Tuning a minibinder against a bacterial MaoC-like protein

The target is a bacterial MaoC-like domain-containing protein: MQSVDVNELENFKGKDMGHSDWMQIDQNRINQFADATNDHQWIHINEEKAKAELPTKSTIAHGFLSLSLSVPLSAKIWTITGAKMIINYGLNKVRFINMVPVNSKVRMAVKINEVNKLDNGGTQVISEATLEIEGQDKPAYVAETIMVAFP

The starting design is a 91-residue minibinder: GITEQEVKDKIDALNITAAQKAKLHAMATAAFAETDPKEHRIAMLEVMMDVIDYIDENDAGMTEEEKKQLLVDLAGGDEKALELTIILLGR

The site is built largely from loops. The target offers nonpolar side chains at W42, I43, L54, P55, I60, I97 and M99, along with charged ones at E53, K57, R95 and K138. The starting binder meets this surface with helices 3 and 5. All structures and binding outcomes here are computed, not measured.

1. True or false: the D50N variant outperforms the starting design? Prediction: False, the two roughly tie. On helix 3, binder D50 only grazes target K138, while the neutral asparagine forms a hydrogen bond to it. Elsewhere, binder L88 loses contact with target P55. The gain and loss may offset each other, and the starting design stays.

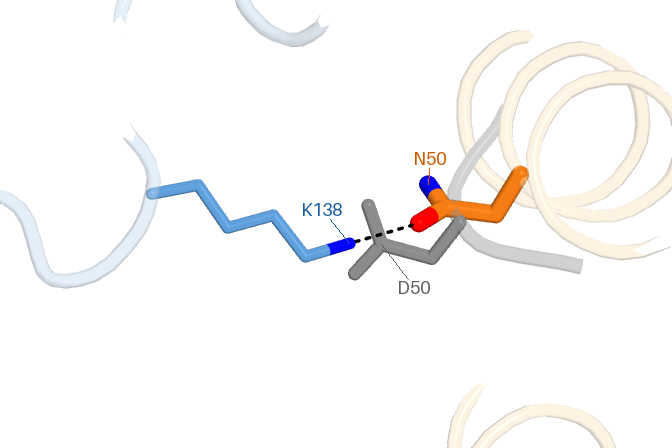
D50N beside target K138, with the old side chain in gray, the new one in orange and the target in blue. Only one of the repeated predictions is pictured each time, with dashes for its possible hydrogen bonds; the text goes by what most predictions agree on, which may be fewer bonds.

2. Does E39G+E57I damage binding to the target? Prediction: It doesn't; binding holds about steady. Both positions lie on helix 3. Glycine gives up the salt bridge to target K57, while isoleucine trades a glancing contact with target R95 for packing against I97. Binder R91 also gains target I60, and binder L88 loses target P55. New nonpolar contact may compensate for the lost charge pair, but neither substitution is kept.

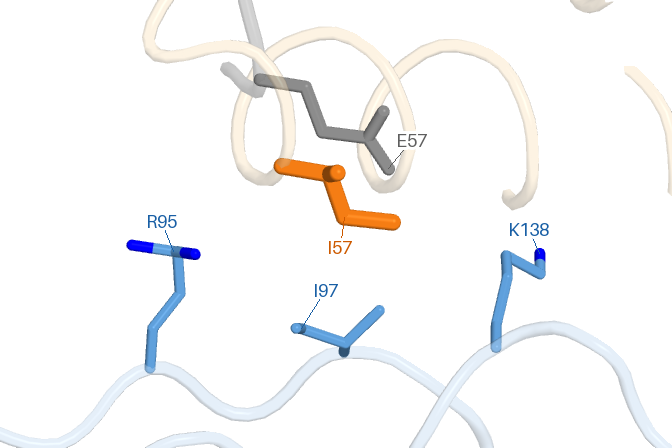
E57I with target R95, I97 and K138.

3. Where does E46F+M49K+K80H stand relative to the starting design? Prediction: Far behind it. Originally, E46 and M49 on helix 3 rest against target P55 and M99 respectively, and K80 on helix 5 pairs with target E53. The variant cannot be placed reliably, so its contacts are unknown. Putting a charge beside a methionine and giving up a salt bridge are both plausible costs, though neither is isolated here.

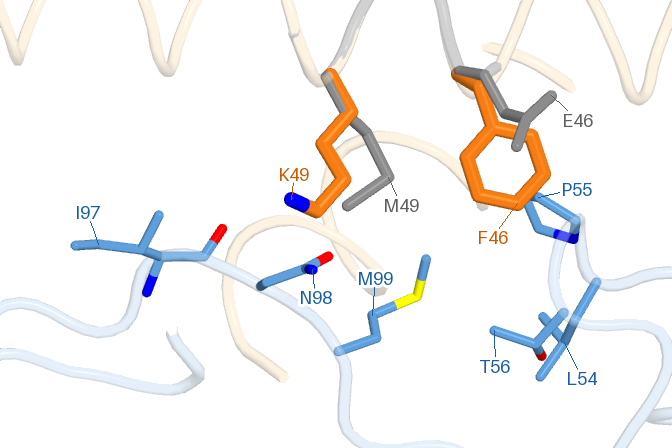
M49K and E46F laid onto the earlier design's pose, with target L54, P55, T56, I97, N98 and M99.

4. How does A18D+M49A+R91H alter the way the binder recognises the target? Prediction: Recognition worsens. Neither A18 on helix 2 nor R91 at the binder's tail has a steady partner in the starting design, whereas M49 touches target M99. Alanine may be too short to preserve that contact, but with three changes and an uncertain binding arrangement, the cause remains open.

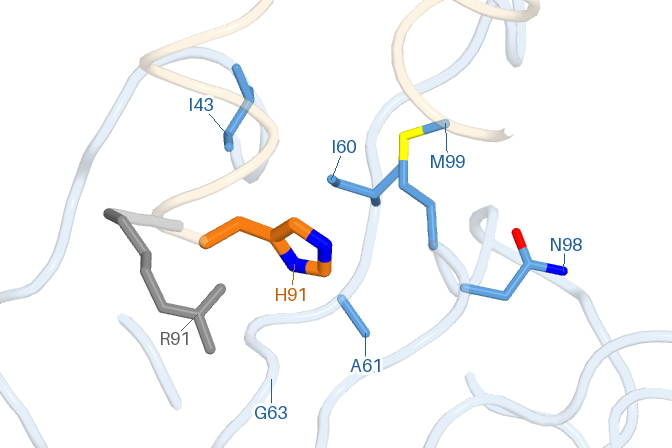
R91H laid onto the earlier design's pose, near target I43, I60, G63, N98 and M99.

5. Would you expect K23N+K38Y+K80G to destabilise the complex? Prediction: Yes, it is likely much less stable. Beforehand, binder K23 on helix 2 has no steady contact, K38 on helix 3 leans on target A52, and K80 forms its salt bridge with target E53. No dependable pose emerges afterwards. Glycine cannot make that bridge and tends to loosen helices, which makes K80G a suspect, although the other substitutions may contribute.

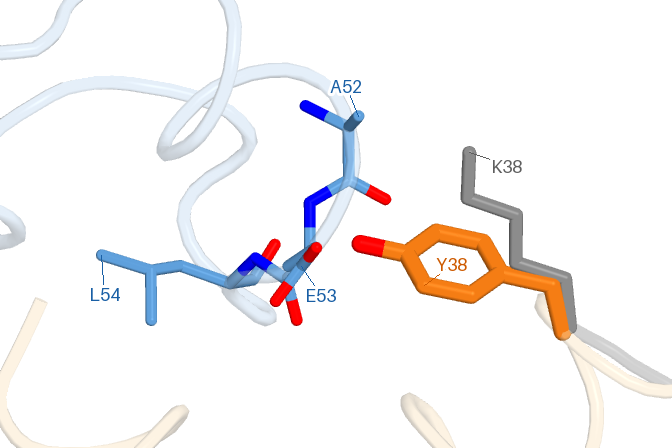
K38Y laid onto the earlier design's pose, with target A52, E53 and L54.

6. How would you characterise the impact of D53N on the bound state? Prediction: The bound state is stabilised. This helix 3 position exchanges a salt bridge with target K138 for a hydrogen bond to the backbone of target I97. Unlike aspartate, asparagine can donate a hydrogen bond, which may suit an exposed loop backbone. Binder R91 also gains contacts with target I60, N98 and M99, although binder L88 loses target P55. D53N becomes the best design so far.

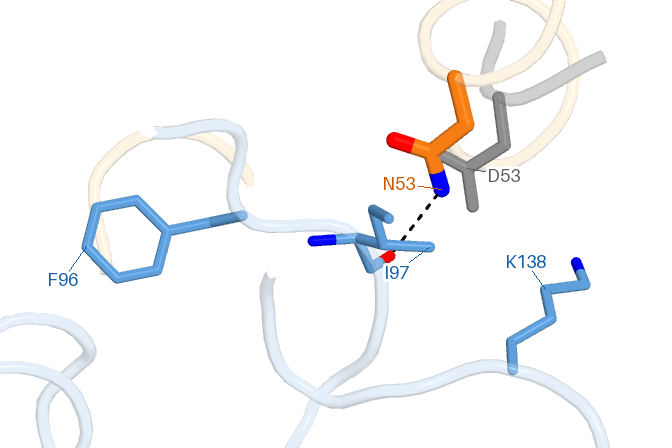
D53N with target F96, I97 and K138.

7. True or false: adding I42H+L45I+R91Q beats the best design so far? Prediction: True, by a wide margin. On helix 3, histidine keeps the contact I42 makes with target P55, adds L54 and hydrogen-bonds to the E53 backbone. Binder I45 sits against P55 as leucine does. At the tail, glutamine retains target I60 and a backbone-to-backbone hydrogen bond with G63, but gives up arginine's contacts with I97, N98 and M99. Binder L88 regains P55, while packing by binder K38, E46 and I87 recedes. The histidine is an appealing explanation, but the credit belongs to the set, and all three are carried forward.

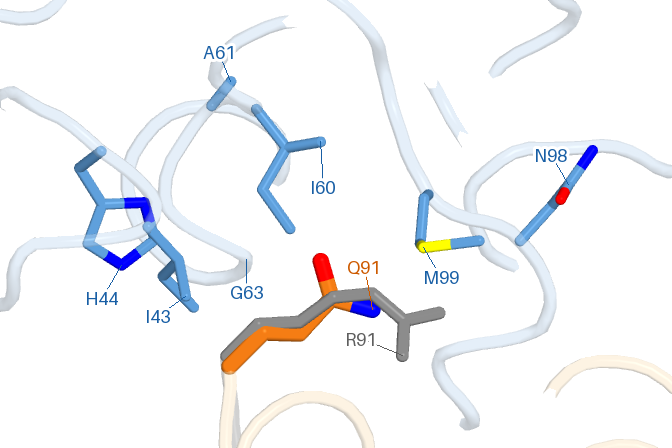
R91Q with target I43, H44, I60, A61, G63, N98 and M99.

8. Does L88A+Q91F damage binding? Prediction: It does; binding suffers greatly. L88 on helix 5 spans target L54, P55 and M99, but alanine reaches only M99. At the tail, phenylalanine loses the packing on target I60 and the backbone bond to G63, merely brushing I43, H44 and G63. Either set of losses could matter, and a new contact between binder D56 and target R95 apparently cannot make up for them.

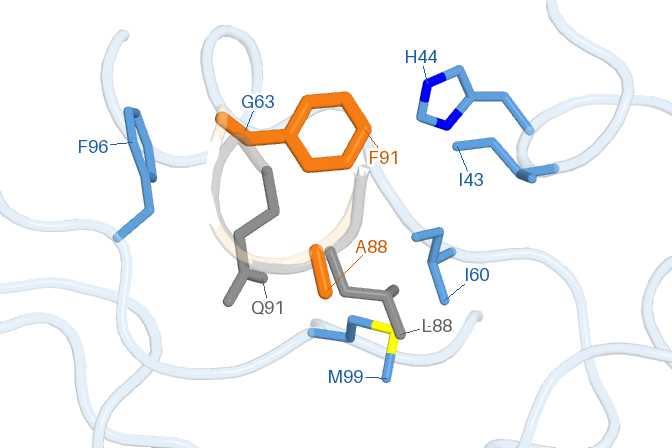
Q91F and L88A, with the old binder laid onto the new pose, near target I43, H44, I60, G63, F96 and M99.

9. Where does Q91Y stand relative to the best design so far? Prediction: Behind it. Tyrosine lies against target I60, G63 and M99 and hydrogen-bonds to the backbone of N98 and M99. That looks generous, so the contacts alone do not explain the result. One clue is that both aromatic residues tried here, phenylalanine and tyrosine, lose the backbone bond to G63.

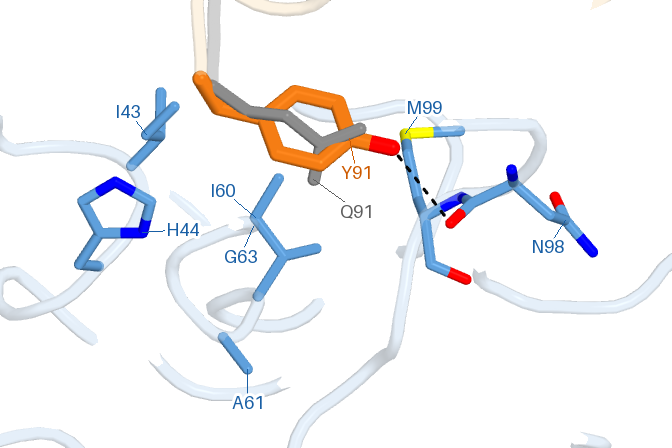
Q91Y with target I43, H44, I60, A61, G63, N98 and M99.

10. How does K38L+L84W alter recognition of the target? Prediction: Recognition worsens. In the best design so far, binder K38 hydrogen-bonds to the backbone of target A52, which leucine hardly reaches. On helix 5, tryptophan keeps the contact L84 makes with target W42, extends to target K49 and E53, and hydrogen-bonds to the latter. Binder I87 also picks up target Q41. The lost backbone bond or the added bulk could be responsible.

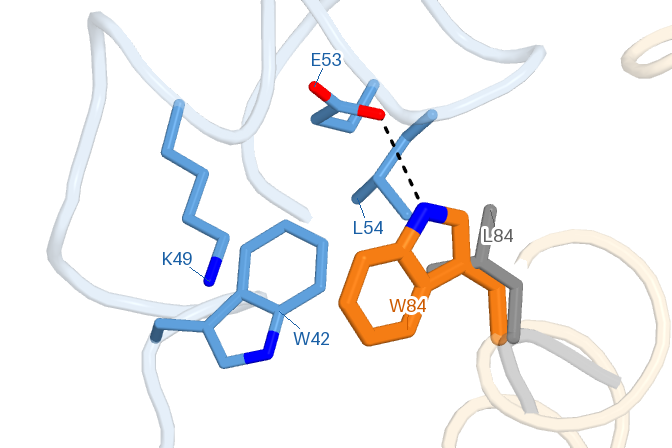
L84W with target W42, K49, E53 and L54.

11. Would you expect L88M to destabilise the complex? Prediction: Yes, the complex is likely destabilised. Methionine touches target L54, P55 and M99 just as leucine does, but binder Q91 loses its packing against target I60. Branched leucine may fit this nonpolar patch more snugly than a longer, more flexible chain.

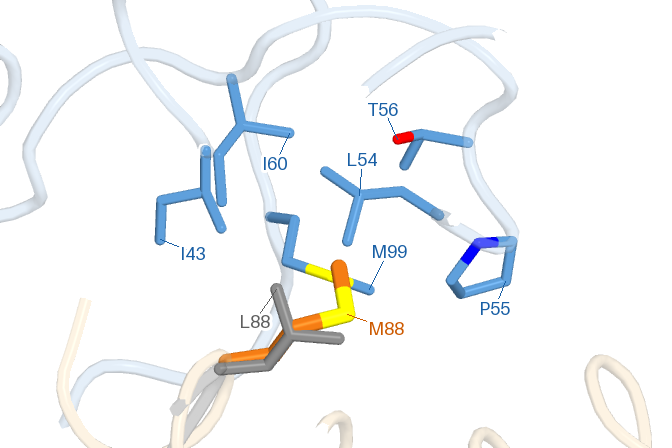
L88M with target I43, L54, P55, T56, I60 and M99.

12. What is the impact of K23E+E46I on the bound state? Prediction: The bound state is stabilised. Reversing the charge at binder position 23 turns a residue with no steady contact into a salt-bridge partner for target K138, which also gains a hydrogen bond from binder Y54. At binder position 46, isoleucine settles against target P55, a ring that glutamate only skims. Both changes make chemical sense, though their shares cannot be separated, and both join the best design so far.

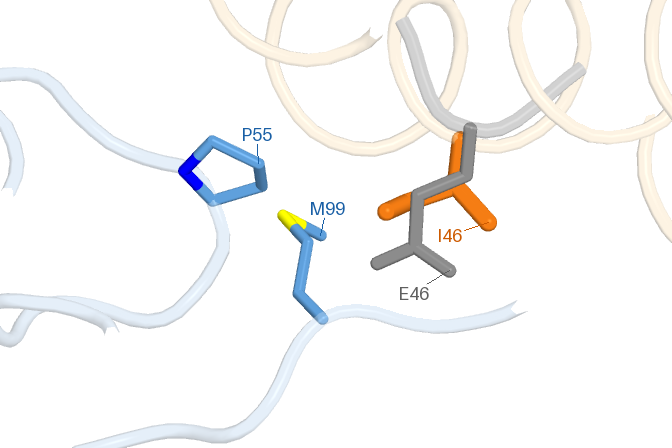
E46I with target P55 and M99.

13. True or false: M49L outperforms the best design so far? Prediction: False, the two are about level. Either side chain packs against target M99, and binder N53 gains a contact with target I97 without clear benefit. This spot seems to accept nonpolar residues of similar size. M49 stays.

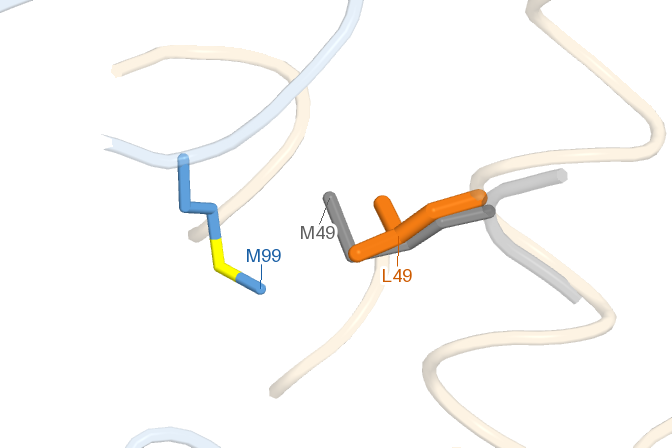
M49L beside target M99.

14. Does I87L damage binding? Prediction: It doesn't; binding is essentially unchanged. On helix 5, isoleucine touches target I43, while leucine also reaches target Q41 and W42. Binder N53 again picks up target I97. The wider contact brings no evident advantage, so I87 is retained.

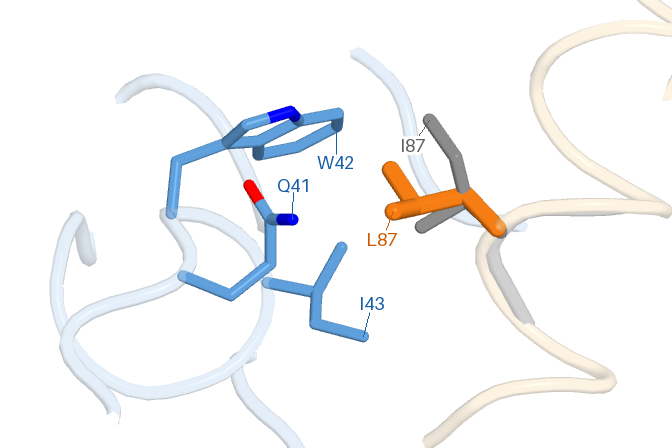
I87L with target Q41, W42 and I43.

15. Where does H42W stand against the best design so far? Prediction: Behind it. The binder's tryptophan preserves histidine's hydrogen bond to the backbone of target E53 and its packing on L54 and P55, and adds target K57. These contacts do not account for the decline, though the larger ring may be harder to accommodate.

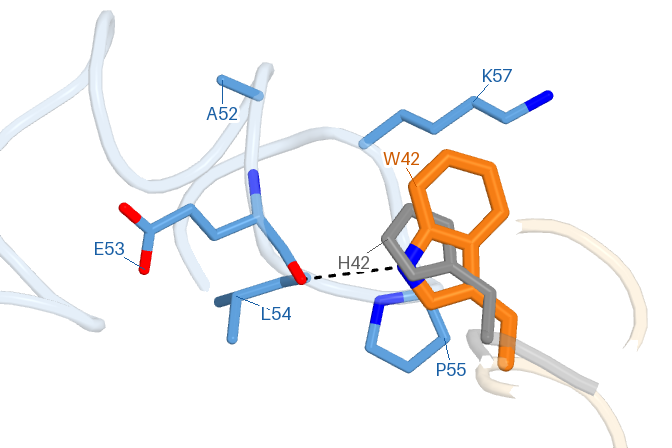
H42W with target A52, E53, L54, P55 and K57.

The best design overall is variant 12, which carries K23E+I42H+L45I+E46I+D53N+R91Q. It has a confidently modelled interface and is predicted to bind far better than the start.

Its sequence is: GITEQEVKDKIDALNITAAQKAELHAMATAAFAETDPKEHRHAMIIVMMDVINYIDENDAGMTEEEKKQLLVDLAGGDEKALELTIILLGQ

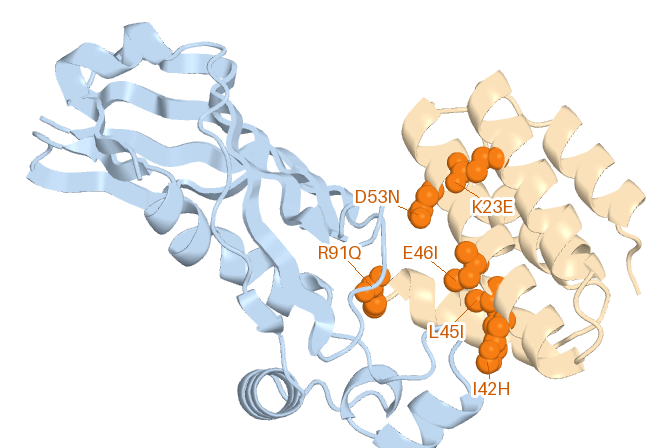
The final complex, with the target in pale blue, the binder in pale orange and side chains that differ from the start as orange spheres.

So what does this target want from a binder? The predictions favor nonpolar cover for target P55 and M99, supplied by binder I45, I46, methionine or leucine at 49, and leucine in particular at 88. Binder L84 and either isoleucine or leucine at 87 extend that cover to target W42 and I43.

Around this patch, they favor hydrogen bonds to the target's backbone: binder K38 to A52, H42 to E53, N53 to I97, and the main chain of Q91 to G63. Complementary charges complete the interface, with binder E23 and D50 facing target K138, binder K80 facing target E53, and the seemingly more dispensable binder E39 facing target K57.

The predictions disfavor tryptophan at binder position 42, methionine at 88 and tyrosine at 91, each tested alone. They also disfavor combinations that shrink L88, replace K80, put alanine or lysine at 49, or pair K38L with L84W. On this surface, a side chain's fit appears to matter more than how many residues it touches.